# Tuning a nanobody against an EFTu-like domain protein

The target is a translation elongation factor EFTu-like domain-containing protein, or possibly one domain of it.

Target sequence: MDNNKTKIGKITHFFDNILVAVLELTDGSVKIGDTIFIGQEETGFDQKVSSMQVDHQSVDEAKKGDEVGLKVDQAVKKGDIVYKV

Starting nanobody, numbered sequentially rather than by an antibody scheme: QVQLQESGGGLVQAGGSLRLSCTTSGFTFSRYTISWFRQAPGEEREFVGAIYYWLGITDYADSVKGRFTISRDNAKNTFYLQMNSLKTEDTAVYYCAKGDRYTDGYKPEEFDYWGQGTQVTVSS

The predicted pose of the binder on its target:
């Protein structure tokens, strides 16, 4: 089960006052409704993707190469790896 | 090369409204943050509000939330601060500032470019 997640990208910034992270999609894509895992196995967390912004627009899907504004459920840090579960 | 200029300040009675403009030039990159700060004499610069333009998100200081609104003219690089229900404690010099896409909009030290400011005076 733990090996069923696929890296899609990494966190490049976190805006703590608005709980928005910047996700750089280096490896894969992500859609509204997907479950993602952010961080390391021991300290990371799952969340559902409920909203995404690309170039000041809400999008239903973000693709490899996009820089995504992602609402996050918990604080994250630059360098955290993001996986699609 | 990047330039910011505030305008629209003035004297207004409490309860009134003003709209400030921040006219920007010298950049075409769309991934940036614009913030408004204000400074009363003898005080530190205070965060008023931010537009994380490339994310389509605005945020405001609690003291102005519900009264002030940031917007952008889609045809131009001009940002507005609409100030309603003004109070005497809103009296200050108002500055707009521009950072990059990673700038935390509430932190004045993260901004690279600043306007010269426009005075807003709210009389009772």
């Amino acid at each position: 089960m733990d090996n069923n997640k696929t890296k899609i990208g990494k966190i490049t910034h976190f805006f703590d006052n608005i709980l928005v992270a910047v996700l750089e999609l280096t490896d894969g894509s992500v859609k509204i409704g997907d479950t993602i895992f952010i961080g390391q196995e021991e300290t990371g967390f799952d969340q559902k993707v409920s909203s995404m912004q690309v170039d000041h627009q809400s999008v239903d899907e973000a693709k490899k190469g996009d820089e995504v504004g992602l609402k996050v459920d918990q604080a994250v840090k630059k360098g955290d790896i993001v996986y699609k579960v | 090369q990047v330039q910011l200029q505030e305008s629209g300040g003035g004297l207004v009675q409490a309860g009134g409204s003003l709209r400030l403009s921040c006219t920007t030039s010298g950049f075409t990159f769309s991934r940036y943050t614009i913030s408004w700060f204000r400074q009363a004499p003898g005080e530190e610069r205070e965060f008023v509000g931010a537009i994380y333009y490339w994310l389509g998100i605005t945020d405001y200081a609690d003291s102005v939330k519900g009264r002030f609104t940031i917007s952008r003219d889609n045809a131009k690089n001009t940002f507005y601060l609409q100030m309603n229900s003004l109070k005497t404690e809103d009296t200050a010099v108002y500055y707009c500032a521009k950072g990059d896409r990673y700038t935390d909009g509430y932190k004045p030290e993260e901004f690279d470019y600043w306007g010269q400011g426009t005075q807003v005076t709210v009389s009772s």

Every structure here is modelled, so each effect on binding is a prediction, not a measurement.

Round 1. The nanobody gets lysine in place of both Arg31, which forms salt bridges with target Asp55 and Glu67, and Asp104, which hydrogen-bonds to target His13. Predicted binding is about the same, so the starting design remains the parent, the best so far. Lys31 bridges only to Glu67, while Lys104 pairs with target Asp16. The gains and losses may cancel.

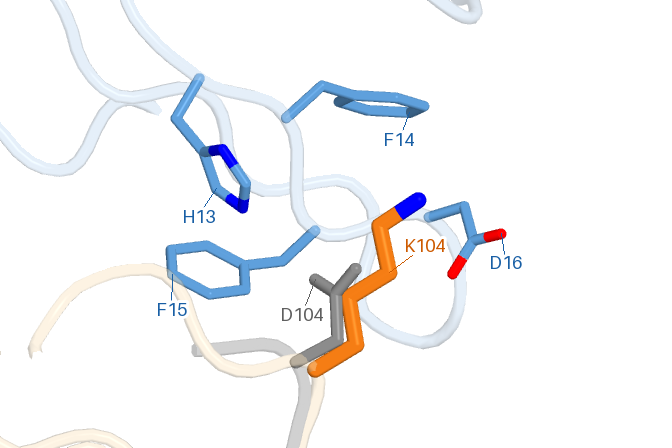
Lysine in place of Asp104 near target His13, Phe15 and Asp16, with the old side chain gray, the new one orange and target residues blue. Only one of the repeated predictions is pictured each time, with dashes for its possible hydrogen bonds; the description keeps to bonds found in a majority of the models.

Round 2. In the binder's CDR2 loop, leucine goes in place of Tyr52, which touches target Phe15, Asn17 and Ile18, and tyrosine in place of Leu55, which rests on Phe15. The modelled interaction gets weaker. Tyr55 reaches target Val20, Gln53 and Lys71, but Leu52 holds only Ile18, and binder Arg31 and Trp54 lose target Glu67. The new contacts apparently cannot repay those losses.

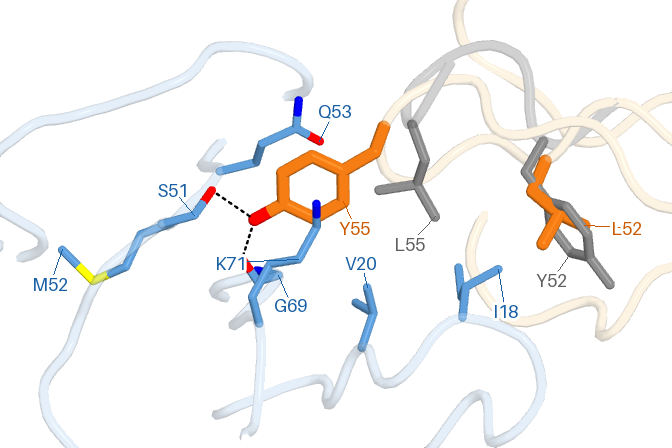
Tyrosine in place of Leu55 and leucine in place of Tyr52 near target Ile18, Val20 and Gln53, with the old binder overlaid on the new pose.

Round 3. Glycine goes in place of Glu110, a CDR3 residue with no lasting hold on the target. The variant scores level with the parent and is set aside. Glycine makes no steady contact either, which likely explains the indifference.

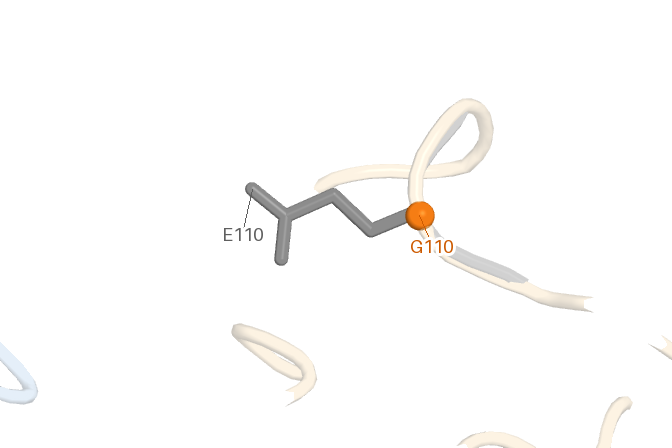
Glycine in place of Glu110, with no target residue near enough to draw.

Round 4. The binder takes tyrosine in place of Trp54 and alanine in place of Gly56. The tryptophan lies against target Val22 and Glu67 and shares a backbone hydrogen bond with target His56, which the glycine grazes. This pair is predicted to bind better and becomes the parent. Tyr54 covers target Phe15, Val22 and Gly69 and hydrogen-bonds to Glu67, while binder Tyr53 gains hydrogen bonds to target Gln53 and His56. CDR2 seems to have settled differently, through either substitution or both.

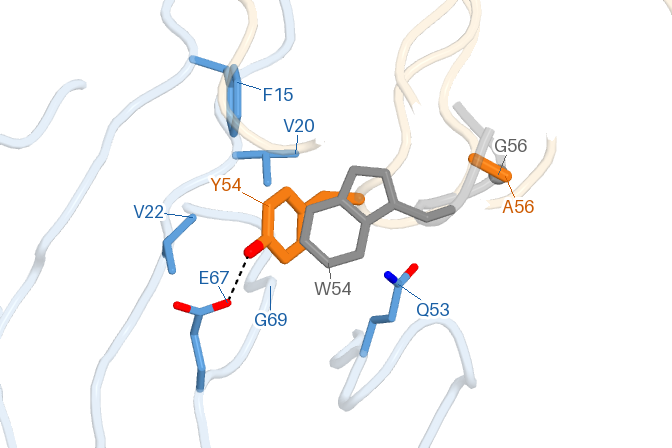
Tyrosine in place of Trp54 and alanine in place of Gly56 near target Phe15, Gln53 and Glu67, with the old binder overlaid on the new pose.

Round 5. Tryptophan returns in place of binder Tyr54, which contacts target Phe15, Val22, Glu67 and Gly69. The modelled interaction gets stronger, and this design is carried forward. The larger ring touches the same residues plus target Val20, suggesting that covering this largely nonpolar patch is worth more than tyrosine's hydrogen bond. Only Ala56 now separates parent from start, so alanine helps in this setting.

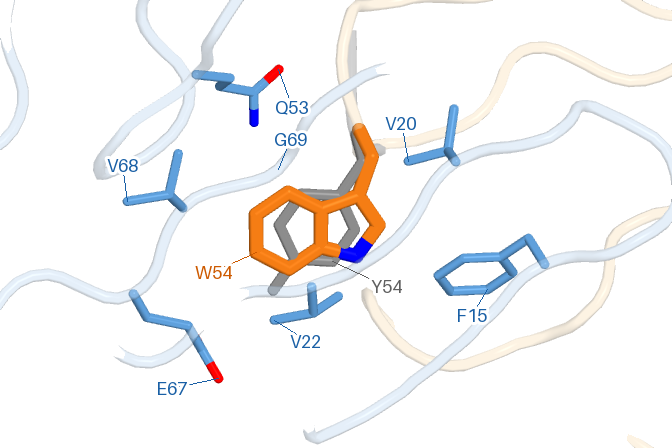
Tryptophan in place of Tyr54, beside target Phe15, Val20, Val22 and Glu67.

Round 6. The binder receives alanine in place of Thr33, leucine in place of Tyr53, serine in place of Ile57 and glutamate in place of Pro108. Tyr53 hydrogen-bonds to target Gln53 and His56, Ile57 leans on target Ile18 and Lys71, and the others make no steady contact. The result scores far below the parent. Leu53 has only a backbone bond to His56, and binder Trp54 leaves target Phe15 for its original His56 bond. Losing the tyrosine may undo the loop's new seating.

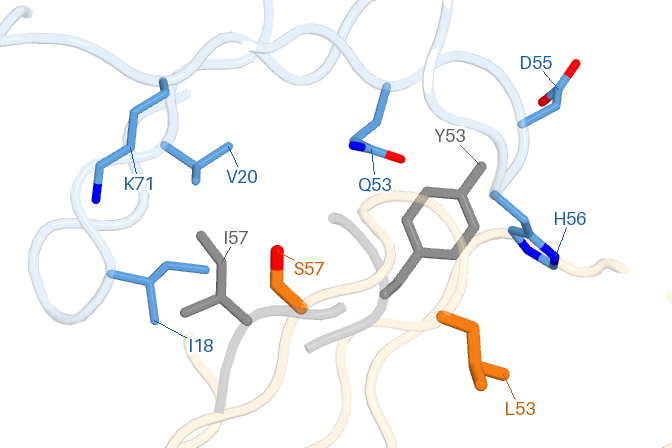
Leucine in place of Tyr53 and serine in place of Ile57, near target Ile18, Gln53, His56 and Lys71.

Round 7. Phenylalanine goes in place of binder Tyr53, the partner of target Gln53 and His56, and alanine in place of binder Tyr102, which sits against target His13 and hydrogen-bonds to target Glu67. The pair is computed to be strongly unfavorable. Phe53 still meets His56 and Ala102 still meets His13, but their bonds to Gln53 and Glu67 are gone, and binder Trp54 slips off target Phe15. Either missing tyrosine could be responsible.

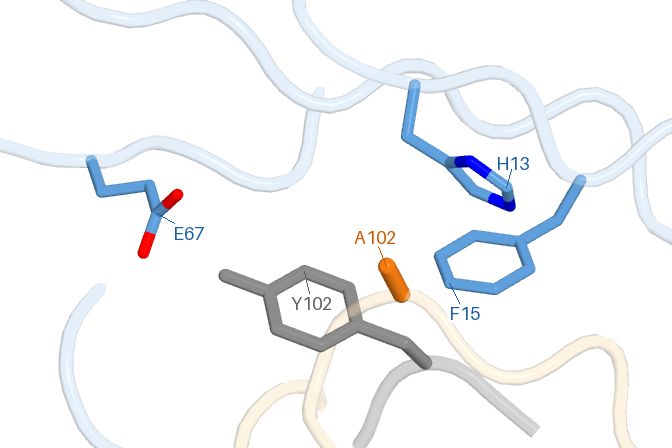
Alanine in place of Tyr102, beside target His13, Phe15 and Glu67.

Round 8. The sole substitution is serine in place of binder Ile57, which contacts target Ile18 and Lys71. Predicted binding hardly moves, and the parent stays. Serine still reaches Ile18, so a bulky side chain seems dispensable here, and serine alone is unlikely to explain round 6.

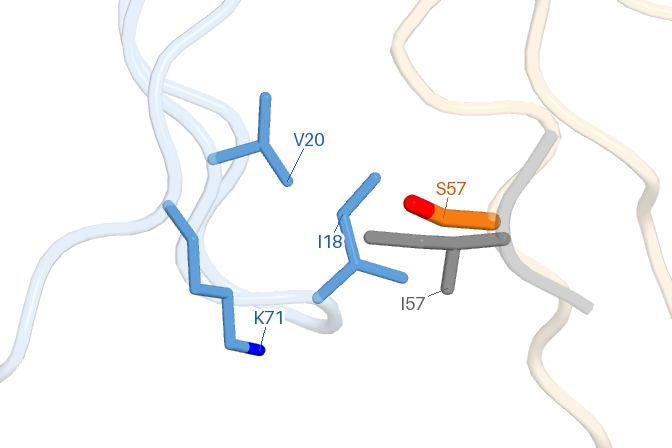
Serine in place of Ile57, near target Ile18, Val20 and Lys71.

Round 9. Serine in place of binder Ile57, next to target Ile18 and Lys71, now comes with proline in place of binder Arg101, which forms a salt bridge with target Glu67. The variant scores about even with the parent and is not kept. Ser57 retains Ile18, while Pro101 only brushes target Phe15. The arginine's salt bridge appears to add little overall.

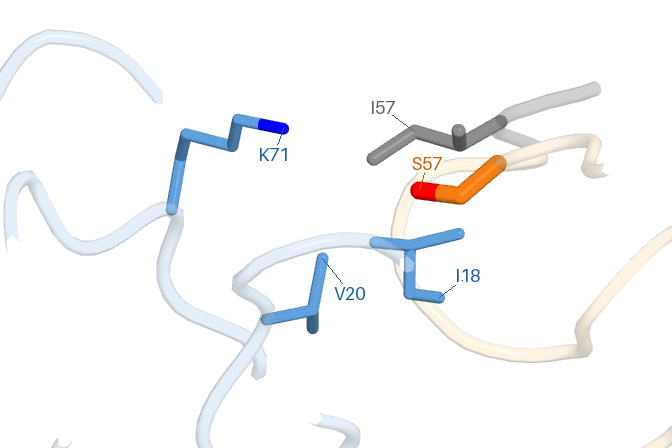
Target Ile18, Val20 and Lys71 around serine in place of binder Ile57.

Round 10. The binder gets tryptophan in place of Tyr53, phenylalanine in place of both Trp54 and Leu55, and aspartate in place of Tyr106. The old CDR2 residues span target Phe15, Val20, Val22, Gln53 and His56, while Tyr106 contacts target Asp16 and Asn17. Predicted binding is far worse. No reliable pose emerges, so contacts cannot explain the drop, though reshaping so much of the interface plausibly spoils the fit.

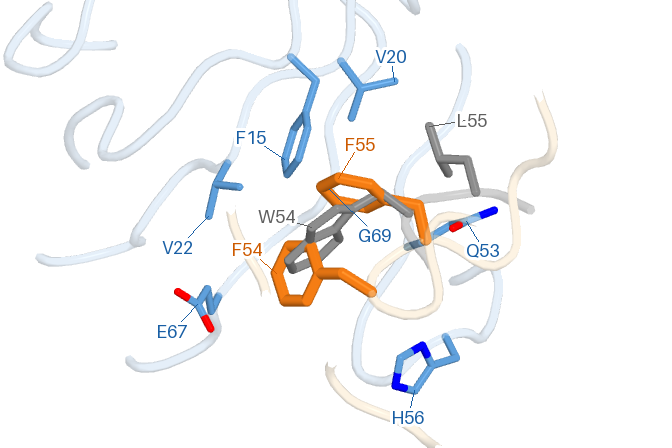
Phenylalanine in place of both Trp54 and Leu55, near target Phe15, Val20, Val22 and Gln53.

Round 11. This variant has isoleucine in place of Arg31, arginine in place of Leu55, glutamate in place of Arg101 and aspartate in place of Tyr102. Arg31 engages target Asp55 and His56, Leu55 nestles among target Val20, Met52 and Leu70, and the other two bond to target Glu67. The modelled interaction gets much weaker, and the binder's placement is uncertain. Burying a charge at position 55 is one possible cause among several.

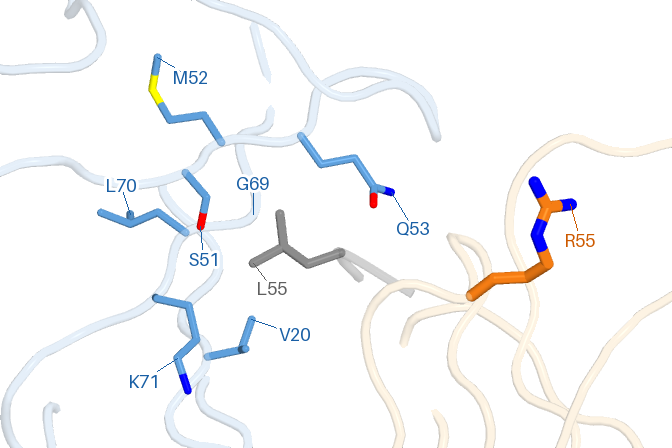
Arginine in place of Leu55 near target Val20, Met52 and Leu70, with the variant overlaid on the parent's pose.

Round 12. The binder takes leucine in place of Trp54, serine in place of Asp59, tyrosine in place of Thr103 and arginine in place of Tyr106. Trp54 covers the patch around target Val22, Thr103 grazes target Phe15, and Asp59 and Tyr106 hydrogen-bond to target Asn17 and Asp16 respectively. The set scores far below the parent. With no trustworthy pose, lost aromatic surface and lost hydrogen bonds are only guesses at the reason.

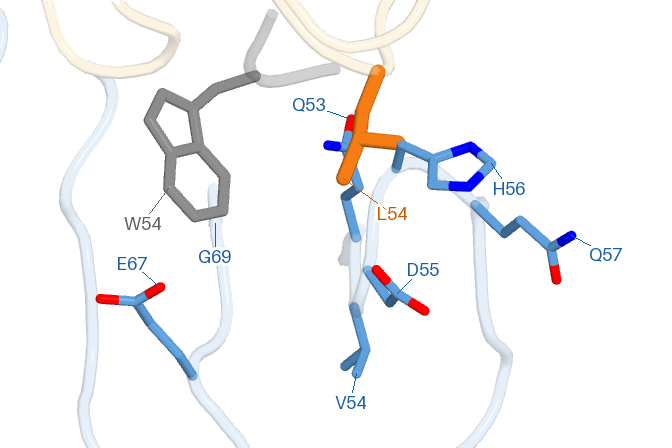
Leucine in place of Trp54 near target Gln53, His56 and Glu67, with the variant overlaid on the parent's pose.

Round 13. The binder's substitutions are serine in place of Tyr32, leucine in place of Tyr53, glycine in place of Ala56 and isoleucine in place of Arg101. Tyr32 has no steady contact, Tyr53 holds target Gln53 and His56, Ala56 skims Gln53, and Arg101 pairs with target Glu67. The combination is computed to be very unfavorable. Leu53 scarcely reaches His56, and binder Arg31 loses target Asp55 and His56. Suspicion again falls on removing Tyr53, though that change is not isolated.

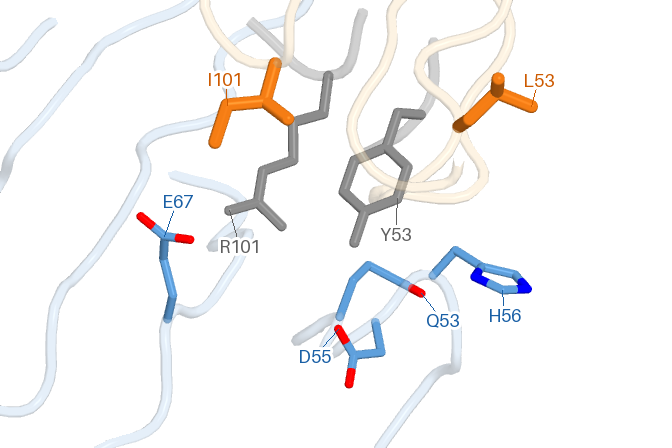
Leucine in place of Tyr53 and isoleucine in place of Arg101, near target Gln53, Asp55, His56 and Glu67.

Round 14. Threonine goes in place of binder Arg31, which engages target Asp55 and His56, and tyrosine in place of binder Asp59, which hydrogen-bonds to target Asn17. This design is predicted to bind much worse. Thr31 hardly reaches Asp55, and Tyr59 lies against target Asn17 and Ile18 without the hydrogen bond. Binder Tyr53 also loses target Gln53, so the replaced residues may help hold CDR2 in position.

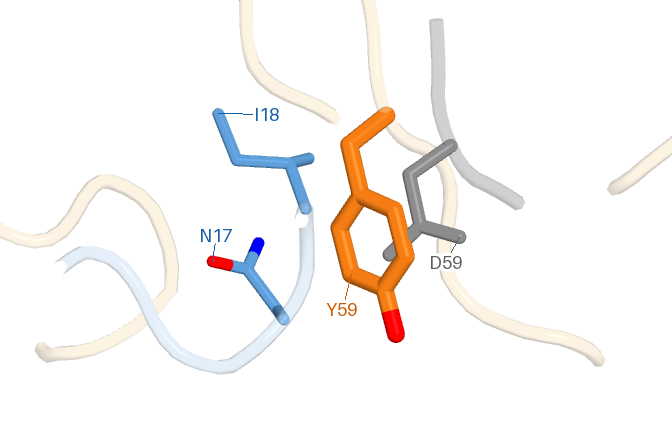
Tyrosine in place of Asp59, beside target Asn17 and Ile18.

Round 15. The binder receives glutamate in place of Leu55, histidine in place of Arg101, phenylalanine in place of Tyr102 and glycine in place of Asp104. Leu55 sits among target Val20, Met52 and Leu70, Arg101 and Tyr102 bond to target Glu67, and Asp104 lies near the like-charged target Asp16. The modelled interaction gets far weaker, with no dependable pose to inspect. As in round 11, a charge in leucine's nonpolar site may be costly.

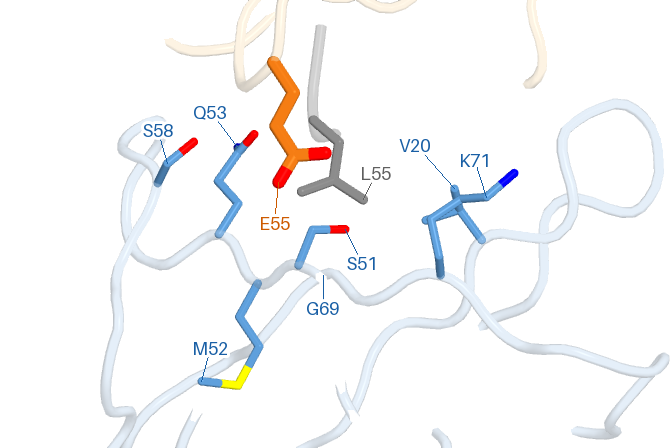
Glutamate in place of Leu55 near target Val20, Met52 and Lys71, with the variant overlaid on the parent's pose.

Round 16. Tyrosine goes in place of binder Arg31 and asparagine in place of binder Arg101, which form salt bridges with target Asp55 and Glu67 respectively. The pair scores far below the parent. Tyr31 hydrogen-bonds to Asp55 and Asn101 makes only glancing contacts, while binder Tyr53 loses target Gln53 and binder Trp54 loses target Val20. Since round 9 tolerates losing Arg101, position 31 is the likelier cause.

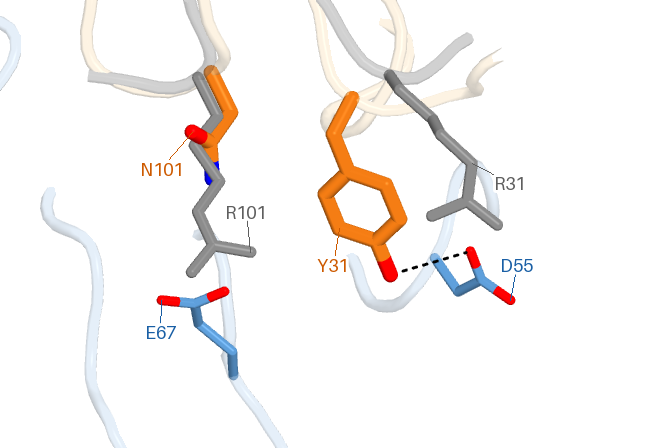
Tyrosine in place of Arg31 and asparagine in place of Arg101 near target Asp55 and Glu67, with the old binder overlaid on the new pose.

Round 17. The binder takes glycine in place of Ala56, serine in place of Ile57, and glutamate in place of both Arg101 and Pro108. Ala56 skims target Gln53, Ile57 leans on target Ile18 and Lys71, Arg101 pairs with target Glu67, and Pro108 has no steady contact. The set is predicted to bind better and becomes the parent. The new residues touch the target lightly at most, but binder Arg31 trades target His56 for a salt bridge with Glu67, and binder Leu55 gains target Gly69. Removing Arg101 may free Glu67 for Arg31, although that bridge also appears in poorer variants, so contacts leave the gain partly unexplained.

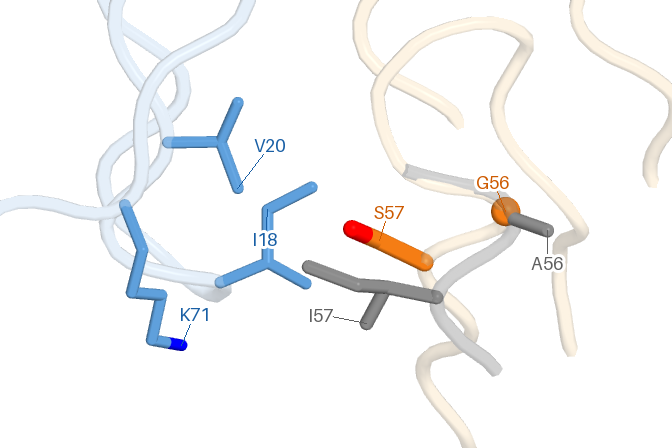
Serine in place of Ile57 and glycine in place of Ala56, near target Ile18, Val20 and Lys71.

Round 18. Leucine goes in place of binder Ser57, which brushes target Ile18 and Val20, and phenylalanine in place of binder Asp104, which grazes target His13, Phe14 and Phe15. The change is computed to be highly unfavorable and is dropped. The model finds no convincing pose. Larger side chains might crowd the interface edge, and because isoleucine fits at position 57 in earlier parents, Phe104 is the more suspect.

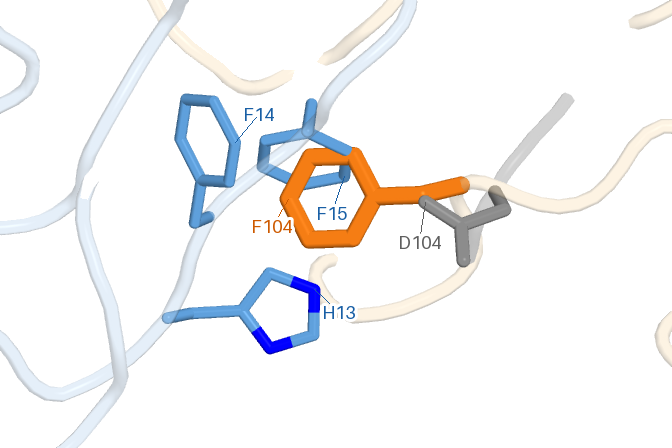
Phenylalanine in place of Asp104 near target His13, Phe14 and Phe15, with the variant overlaid on the parent's pose.

The best design comes from round 17. It has a confidently modelled interface and is predicted to bind far better than the start, from which it differs only by serine in place of Ile57 and glutamate in place of Arg101 and Pro108.

Final sequence: QVQLQESGGGLVQAGGSLRLSCTTSGFTFSRYTISWFRQAPGEEREFVGAIYYWLGSTDYADSVKGRFTISRDNAKNTFYLQMNSLKTEDTAVYYCAKGDEYTDGYKEEEFDYWGQGTQVTVSS

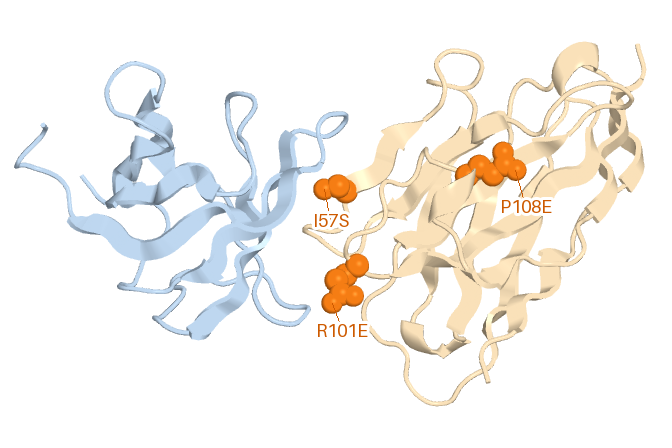
The final complex, with the target pale blue, the binder pale orange and side chains that differ from the start as orange spheres.

Against this target, the predictions favor an aromatic and nonpolar CDR2 laid across the strands. At binder position 54, tryptophan does better than tyrosine over target Phe15, Val22 and Gly69. Binder Leu55 suits the site formed by target Val20, Met52 and Leu70. Beside them, binder Tyr52 covers target Phe15 and Ile18, and binder Tyr53 hydrogen-bonds to target Gln53 and His56.

Around that core, the models favor polar anchors: a long, positive side chain at binder position 31 for target Asp55 and Glu67, binder Asp59 for target Asn17, binder Tyr102 for target His13 and Glu67, and binder Tyr106 for target Asp16 and Asn17. Most of this evidence comes from combined substitutions. The same caution applies to binder Ser57, Glu101 and Glu108, which help as a group while contacting little.

The predictions argue against charge at binder position 55, giving up the binder's Tyr53 or Tyr102, a neutral residue at 31 and, more tentatively, a bulky ring at 104. They favor keeping the core and its anchors intact while varying the lightly engaged positions around them.